# Nanobody variants against a RimJ/RimL family N-acetyltransferase

The target is a RimJ/RimL family N-acetyltransferase from Actinomycetes, possibly one domain of a larger protein. The site consists mainly of its N-terminal strand and a neighbouring helix.

Target sequence: MVVTLRVPAGEAGGAPLLLRPWSPGDAAALVEVHRDPALRHWTGRVAGDERAAASLLANERRGWLTGERRAFAVLEELDEPDPARQEPGRAQDGRSAGGPAACLWVEGGRLAGHVVLKGCRSGAPVAEVGYWTAAHARGRGVAPRALEAVVAWAFETYGPAGLRRLELLHQVDNTASCRVAAKTRFVLDGVLPPAPPAWPGSGHRHVRHAD

Starting nanobody (VHH): QVQLVESGGGLVQPGGSLRLSCVASGFTLRPGTAVTMGWFRQAPGKEREGLSRIAMDSSGATSYSDSVKGRFTISRDNAKNTVYLQMNSLKPEDTAVYYCARIVVILRTGVETFYWGQGTQVTVSS

Predicted complex (target, then binder):
């Protein structure tokens, strides 16, 4: 059974979001998004080419089958820009047609991010969430809206089976993650020791309880 | 385990009728949510299209897309946890895979969770 989430348009004019399982058709978009130096810095494995992207996407699909990971691609429900209507000097998602951003358009919209639920097996009282945001989607409310949708879905789906708490972990110098945690009603619970090489400095653990 | 199982698809001539069924199991009603069941379809090379929804509360309120209004009827049987789509006056353009969905709306936020069935093929051809 396939699960998708739809987030209504944001109060500040943000597009509706579609969250769906990653699919093989997303490979080119994933490579393009992973060219961003901030994502390469903060995330673990990144896709350098479409073969690496296909491997990552196959792993995410396997996660849905086993229940170890449940990852969503985050899409903005937008129409792909018409090249004939581009205005000179406009740079947002209206970049020149045929540029690198053209491959960001996939089934359901423009690729904007990723949200994952980890460790949510039957009877587990605690699970972890993770996310990343594409460079073009930062600062526009995408991450907190997508994360809130996954939190709501996780507690609805797994709460009856015993899920009580979600954890969001990030490196302390990733201050954007701290702001996303605050906007999604995660409460700072503790400071994690460094775990080099992946986490050379301290981390934050933020928690959100069911109810 | 939550499941949605569609049945009743097949081959039918233009002008004919089919009745699709969707059996839902393993779902629980939760406070603070509104639940509907719906029918969707997807033809090759096209986007998935919403056709009809029915509220699962006491109202049983229904809605239809303009493309099927007057030809298709959604109904439910709560004792069987089943939702139906009666499809009349079928046309070749109705050929598609038909999907059942359970839609859970979080009332505080408006976020919708869609649980999708695997689909059943409907083919309208001479």
């Amino acid at each position: 059974m396939v699960v998708t989430l739809r987030v209504p348009a944001g109060e500040a004019g943000g597009a509706p979001l579609l969250l769906r399982p990653w699919s093989p058709g997303d490979a080119a978009a994933l490579v393009e998004v992973h060219r961003d130096p901030a994502l390469r810095h903060w995330t673990g494995r990144v896709a350098g080419d479409e073969r690496a992207a296909a491997s990552l996407l196959a792993n995410e699909r396997r996660g849905w089958l086993t229940g170890e990971r449940r990852a969503f691609a985050v899409l903005e429900e937008l129409d792909e820009p018409d090249p004939a209507r581009q205005e000179p000097g406009r740079a947002q998602d209206g970049r020149s047609a045929g540029g690198p951003a053209a491959c960001l358009w996939v089934e359901g919209g423009r690729l904007a991010g990723h949200v994952v639920l980890k460790g949510c097996r039957s009877g587990a009282p605690v699970a972890e969430v993770g996310y990343w945001t594409a460079a073009h989607a930062r600062g526009r409310g995408v991450a907190p809206r997508a994360l809130e949708a996954v939190v709501a879905w996780a507690f609805e789906t797994y709460g009856p089976a015993g899920l009580r708490r979600l954890e969001l972990l990030h490196q302390v110098d990733n201050t954007a993650s701290c702001r996303v945690a605050a906007k999604t009603r995660f409460v700072l619970d503790g400071v994690l020791p460094p775990a080099p090489p992946a986490w050379p400095g301290s981390g934050h653990r933020h928690v959100r309880h069911a109810d | 385990q939550v499941q949605l199982v569609e049945s009743g698809g097949g081959l039918v001539q233009p002008g004919g009728s089919l009745r699709l069924s969707c059996v839902a199991s393993g779902f629980t009603l939760r406070p603070g949510t509104a639940v509907t069941m719906g029918w969707f379809r997807q033809a090759p090379g096209k986007e998935r299209e919403g056709l009809s929804r029915i509220a699962m509360d006491s109202s049983g309120a229904t809605s239809y897309s303009d493309s099927v209004k007057g030809r298709f009827t959604i109904s439910r049987d709560n004792a069987k946890n089943t939702v139906y789509l009666q499809m009349n006056s079928l046309k070749p353009e109705d050929t598609a895979v038909y999907y059942c969905a359970r839609i859970v709306v979080i009332l505080r936020t408006g976020v919708e969770t869609f649980y999708w069935g695997q689909g059943t093929q409907v083919t309208v051809s001479s």

Numbering is sequential along each chain. All structures and binding outcomes are computer predictions from a model's assessment of the interface, not measurements. Each variant is built on and compared with the baseline, the best design so far, and its mutations carry forward only where stated.

## The N-terminal strand and neighbouring helix

The first variant combines Phe114Tyr and Tyr115Gln in CDR3. Phe114 pairs its backbone with target Thr4, while Tyr115 lies against target Met1 and Val3 and hydrogen-bonds to Thr157. Computed binding is essentially unchanged. Gln115 keeps only the Met1 contact, but Tyr114 adds packing against Thr4 and binder Arg102 gains a salt bridge to target Glu156, which may compensate.

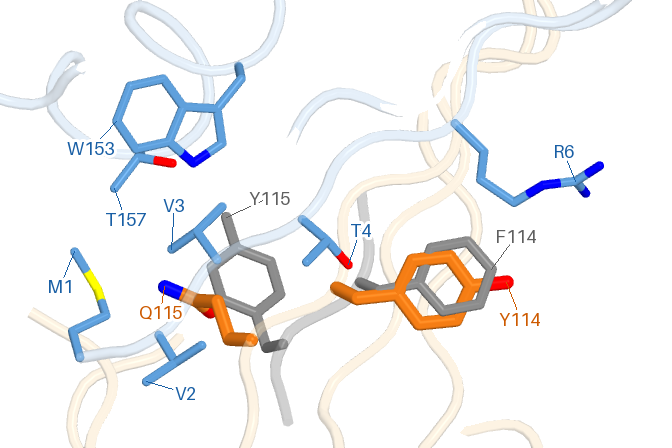
Phe114Tyr and Tyr115Gln near target Met1, Val3, Thr4 and Thr157, with old side chains gray, new ones orange and target residues blue. Here and below, any dashes link polar atoms that lie close in one sampled model; the description keeps to bonds found in a majority of the models.

Thr28Met and Val111Lys replace a CDR1 threonine that grazes target Pro160 and a CDR3 valine resting on target Val7 and Ala149. Computed binding goes down sharply. The nanobody cannot be placed with confidence, plausibly because lysine brings a charge into a nonpolar patch.

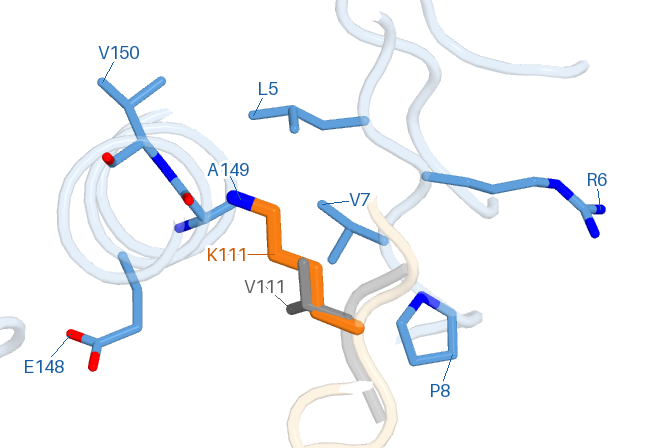
Val111Lys, laid onto the baseline pose, near target Val7 and Ala149.

Arg30Asp and Glu112Arg reverse two charges. Arg30 in CDR1 contacts target Glu156 and Pro160, and Glu112 shares a backbone hydrogen bond with target Arg6. The variant is predicted to bind worse. Asp30 sits near the similarly charged Glu156, and Arg112 keeps its backbone bond but lies against Arg6. Repulsion at either site may outweigh a new salt bridge between binder Arg108 and target Glu148.

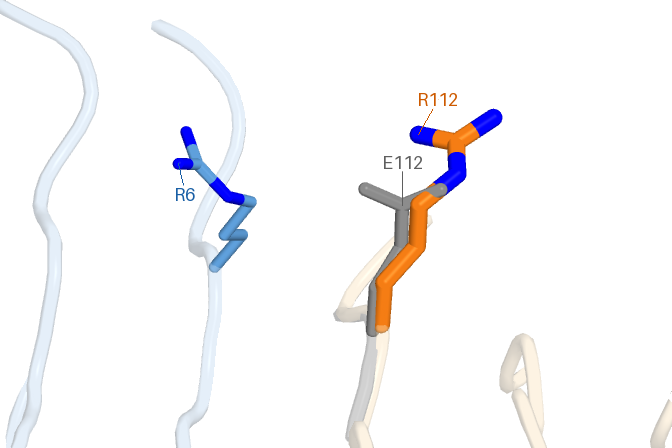
Glu112Arg beside target Arg6.

Phe27Trp enlarges a ring that touches target Met1, and Val104Lys replaces a valine lying against target Glu156. Computed binding goes down. Both contacts persist, Lys104 adds a salt bridge to Glu156, and binder Arg30 loses its packing there. Competition for this glutamate is one possible explanation.

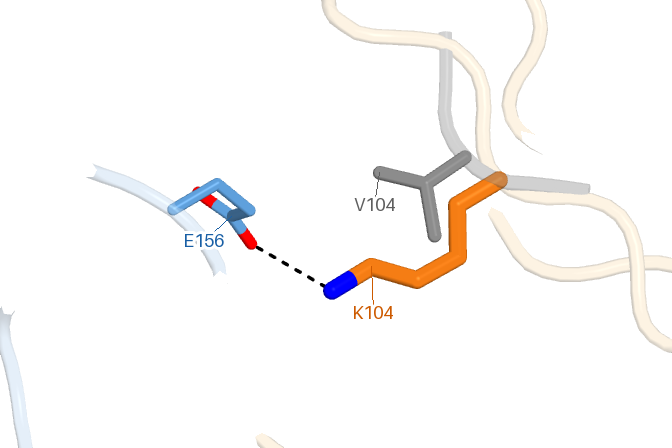
Val104Lys beside target Glu156.

Arg30Tyr and Phe114Leu alter the residue on target Glu156 and Pro160 and the one paired with target Thr4. Predicted binding is worse. Tyr30 keeps both contacts and hydrogen-bonds to the Glu156 backbone, while Leu114 stays paired and touches target Arg6. The contacts do not explain the decline, although losing a positive charge near Glu156 may contribute.

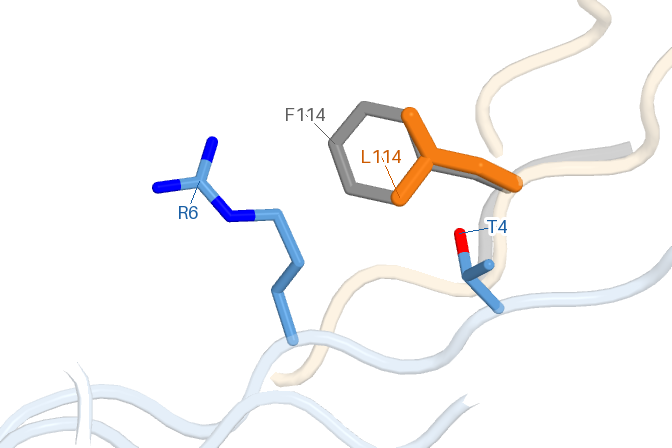
Phe114Leu near target Thr4 and Arg6.

Phe27Leu removes the ring on target Met1, and Arg108Glu reverses a positive charge close to target Arg185 and Arg208. This variant is predicted to bind worse. Neither new residue holds a stable contact, so the lost Met1 packing may cost more than any relief from repulsion returns.

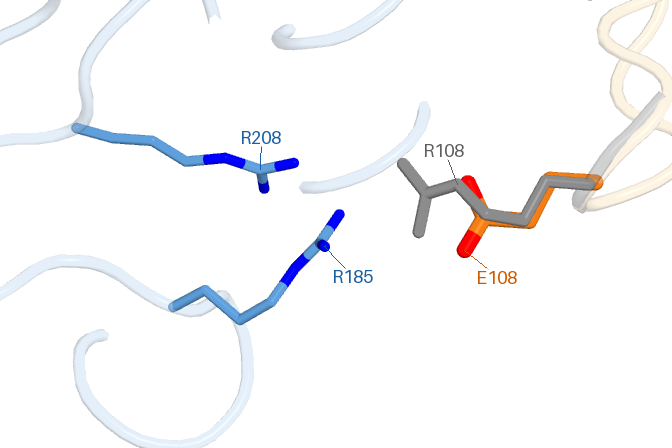
Arg108Glu near target Arg185 and Arg208.

## The helix from Ala149 to Pro160

Thr28Ile and Val111Lys change the light contact with target Pro160 and the packing against target Val7 and Ala149. Computed binding goes down steeply, and no reliable pose emerges. Lys111 gives this result with two different partners at position 28, making it the likelier cause.

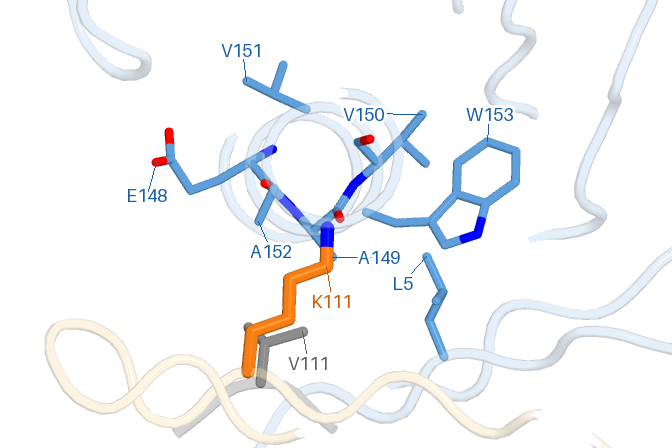
Val111Lys, superimposed on the baseline pose, near target Leu5, Ala149 and Trp153.

Thr28Met and Val111Ile lengthen the same two side chains, one beside target Pro160 and the other on Val7 and Ala149. Computed binding goes up, and both mutations enter the baseline. Met28 rests on Pro160, and Ile111 lies against target Glu148 and Ala149. Isoleucine keeps valine's branching and adds a carbon, which may fit the helix more closely.

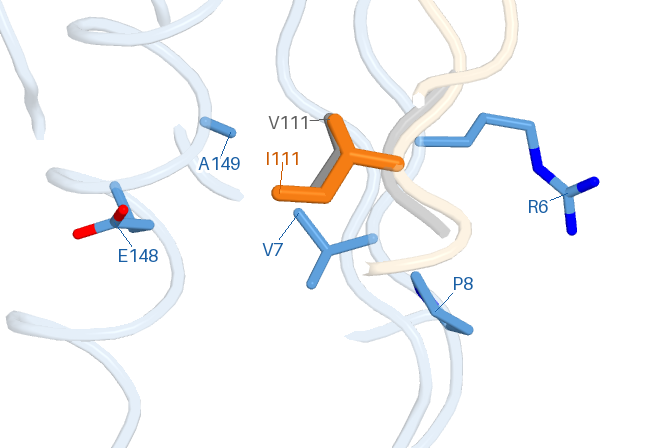
Val111Ile near target Val7, Glu148 and Ala149.

The next pair is Arg30Tyr and Ile111Met. In this baseline, Arg30 forms a salt bridge with target Glu156, and Ile111 contacts Glu148 and Ala149. The variant is predicted to bind worse. Tyr30 trades the salt bridge for a hydrogen bond to the backbone, Met111 shifts to target Ala149 and Ala152, and binder Tyr115 loses contact with target Trp153. Either the missing charge or the altered packing could be responsible.

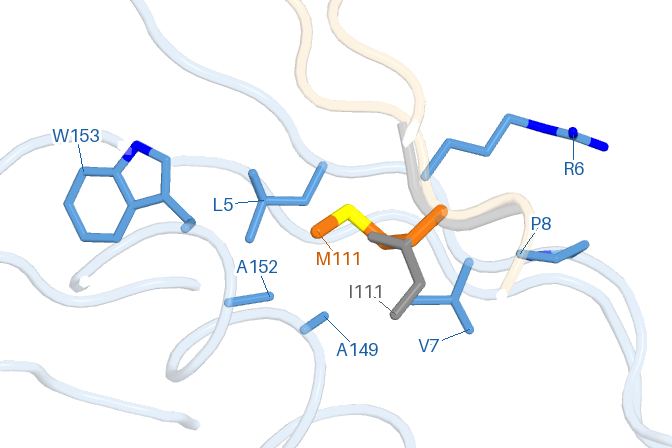
Ile111Met near target Ala149, Ala152 and Trp153.

Ile106Thr puts a polar group where isoleucine meets target Ala152. It comes with Glu112Asp, which shortens a residue that holds target Arg6 by a backbone bond and a salt bridge. Computed binding goes down markedly. The nanobody adopts another pose, with Thr106 brushing target Pro193 and Asp112 pairing with target Arg205 near Asp189. The move suggests that one or both original residues help anchor CDR3.

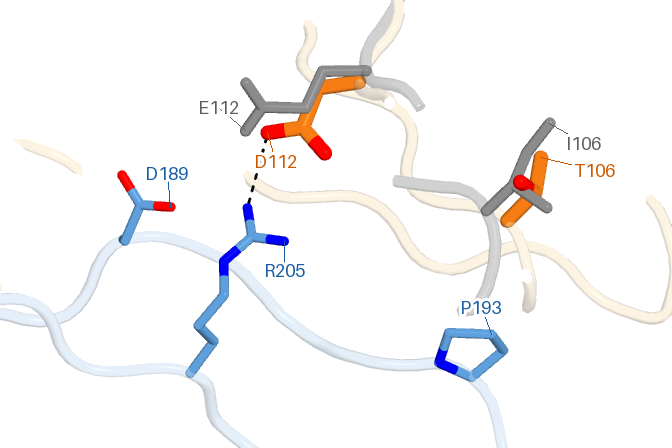
Ile106Thr and Glu112Asp near target Asp189, Pro193 and Arg205, with the old binder laid onto the new pose.

Met28Thr and Leu29Thr replace the methionine on target Pro160 and a leucine with no lasting target contact. Predicted binding stays about level. Thr28 still reaches Pro160, and Thr29 has no steady partner. Methionine therefore seems dispensable, which points to Ile111 as the source of the earlier gain.

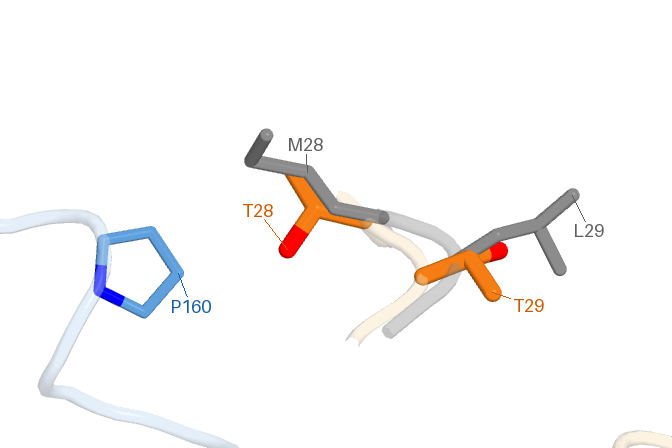
Met28Thr and Leu29Thr near target Pro160.

## The strand edge and the surface around Glu156

Phe27Tyr and Phe114Pro change a ring that now only skims target Met1 and the residue whose backbone pairs with target Thr4. The variant is predicted to bind far worse and has no dependable pose. Proline lacks an amide hydrogen and constrains the backbone, so it probably disrupts the pairing that tyrosine and leucine preserve.

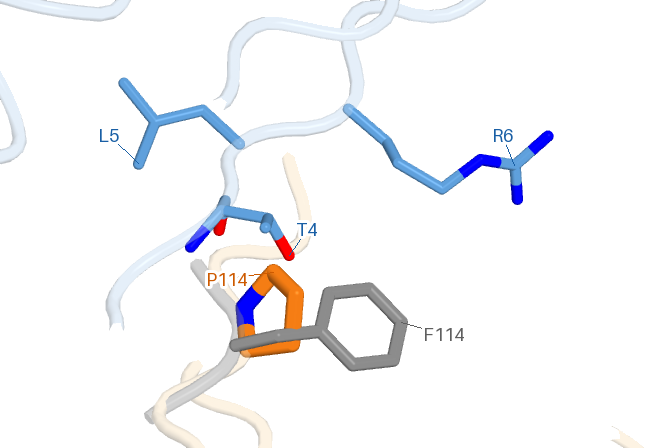
Phe114Pro, laid onto the baseline pose, beside target Thr4, Leu5 and Arg6.

Arg30His and Glu112Asp alter the salt-bridge partners of target Glu156 and Arg6, respectively. Computed binding goes down by a wide margin. His30 contacts Glu156 and Pro160, and Asp112 keeps its backbone bond, but both salt bridges disappear. Both Asp112 variants fall further than the Arg112 variant, so length may matter here beyond charge, although none isolates this position.

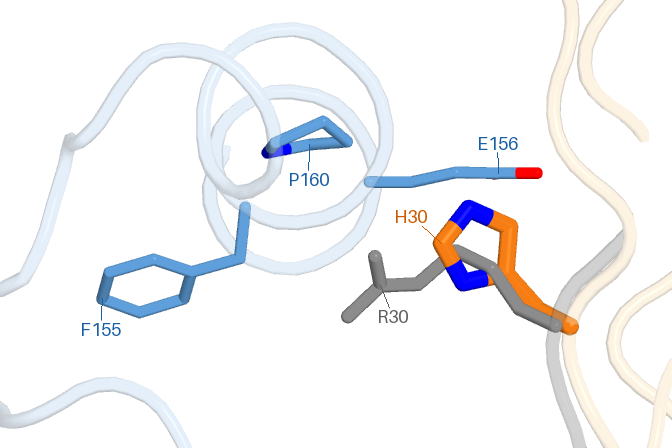
Arg30His near target Phe155, Glu156 and Pro160.

Met28Thr, at the contact with target Pro160, is next paired with Val105Arg, at a CDR3 position with no steady target partner. The variant is predicted to bind better and becomes the baseline. Thr28 lightly touches target Glu156, and Arg105 makes no stable contact, so the contacts leave the gain unexplained. The earlier neutral result involving Met28Thr tentatively suggests a role for Arg105.

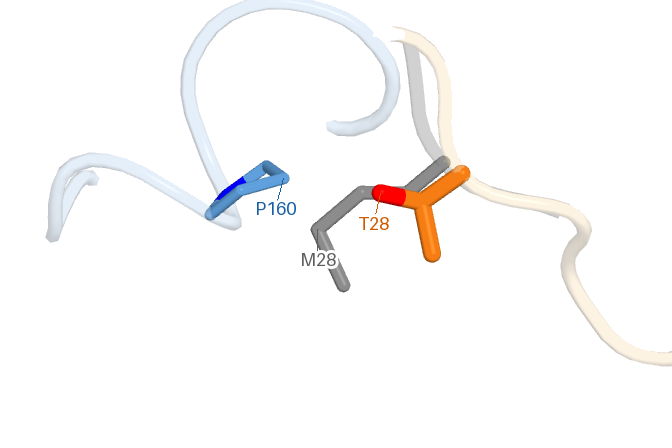
Met28Thr beside target Pro160.

Thr113Ile, a single mutation, replaces a threonine lying against target Leu5. Computed binding goes up, and the mutation is kept. Ile113 retains Leu5 and also reaches target Trp153 and Glu156, while binder Phe114 and Tyr115 add packing against target Arg6 and Thr157. The larger nonpolar side chain likely fills space between the strand and the helix.

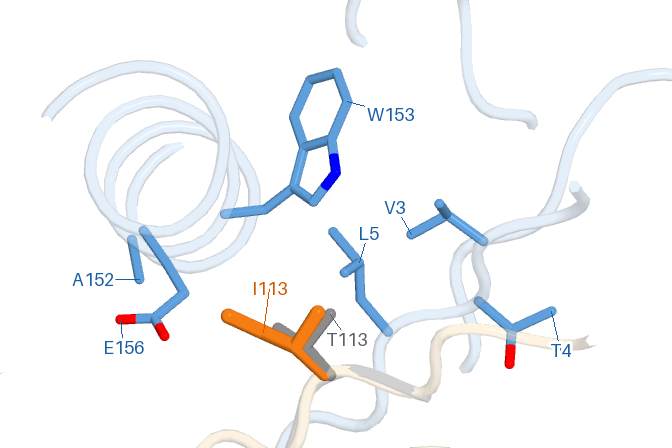
Thr113Ile among target Leu5, Trp153 and Glu156.

Ile113Leu changes the shape of the side chain on target Leu5, Trp153 and Glu156, while Tyr115Gln removes a ring spanning target Met1, Val3, Trp153 and Thr157. Predicted binding is worse. Leu113 keeps all three partners, but Gln115 retains only Met1 and loses the hydrogen bond to Thr157. That loss is a plausible cause, although Gln115 is tolerated alongside Tyr114 in the first variant, so its cost may depend on context.

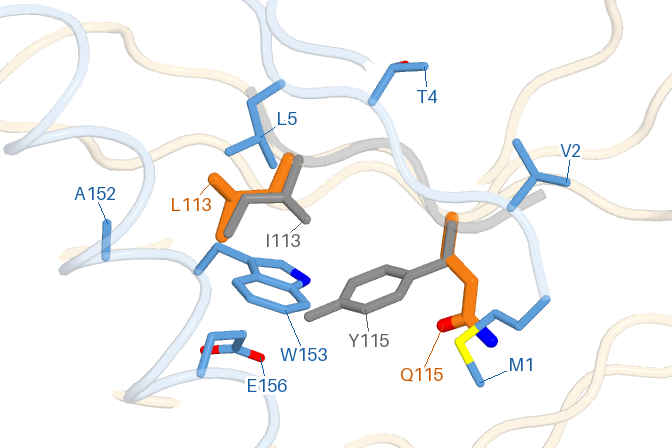
Ile113Leu and Tyr115Gln near target Met1, Leu5, Trp153 and Glu156.

## The rims of the site

Thr28Val and Arg108Glu replace a threonine on target Pro160 and an arginine that pairs with target Glu148 near Arg185 and Arg208. Computed binding holds steady. Val28 keeps the Pro160 contact, and Glu108 forms a salt bridge with Arg185, so one charge pair may simply substitute for another.

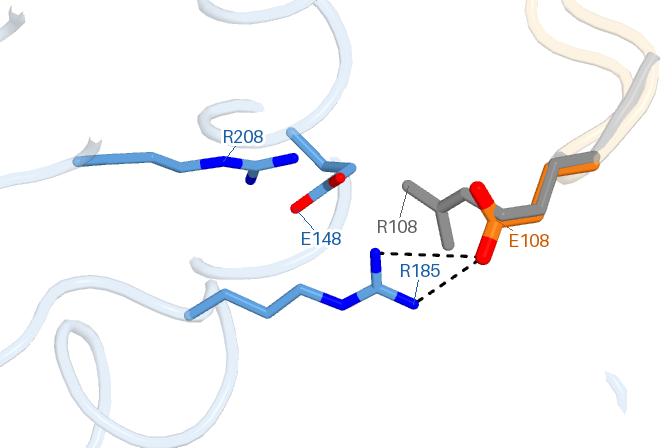
Arg108Glu among target Glu148, Arg185 and Arg208.

## The interface as a whole

The best design carries Val105Arg, Val111Ile and Thr113Ile, with position 28 back at threonine. It is predicted to bind far better than the start, and its interface is modelled with confidence.

Final sequence: QVQLVESGGGLVQPGGSLRLSCVASGFTLRPGTAVTMGWFRQAPGKEREGLSRIAMDSSGATSYSDSVKGRFTISRDNAKNTVYLQMNSLKPEDTAVYYCARIVRILRTGIEIFYWGQGTQVTVSS

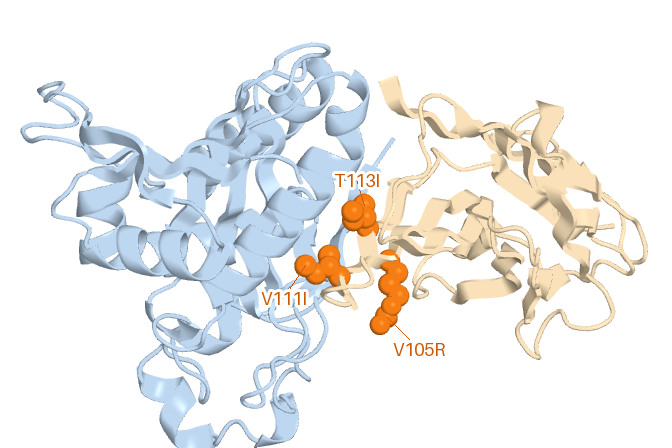
The final complex, with the target pale blue, the binder pale orange and side chains that differ from the start as orange spheres.

The predictions favor a binder that pairs with the target's N-terminal strand, through backbone bonds from binder Glu112, Phe114 and Trp116 to target Arg6, Thr4 and Val2. Branched nonpolar side chains suit the helix beside it: isoleucine at binder position 113 has the most direct support, followed by 111 and, less certainly, 106. Binder Tyr115 spans strand and helix, and Arg30 complements target Glu156. Arg105 accompanies a gain without a clear contact role, while binder positions 28 and 108 appear permissive.

The predictions most strongly disfavor variants with lysine at binder position 111, aspartate at 112 or proline at 114. They also lean against replacing binder Phe27, Arg30 or Val104. All of these cautions rest on paired mutations, so the share of each residue remains an inference.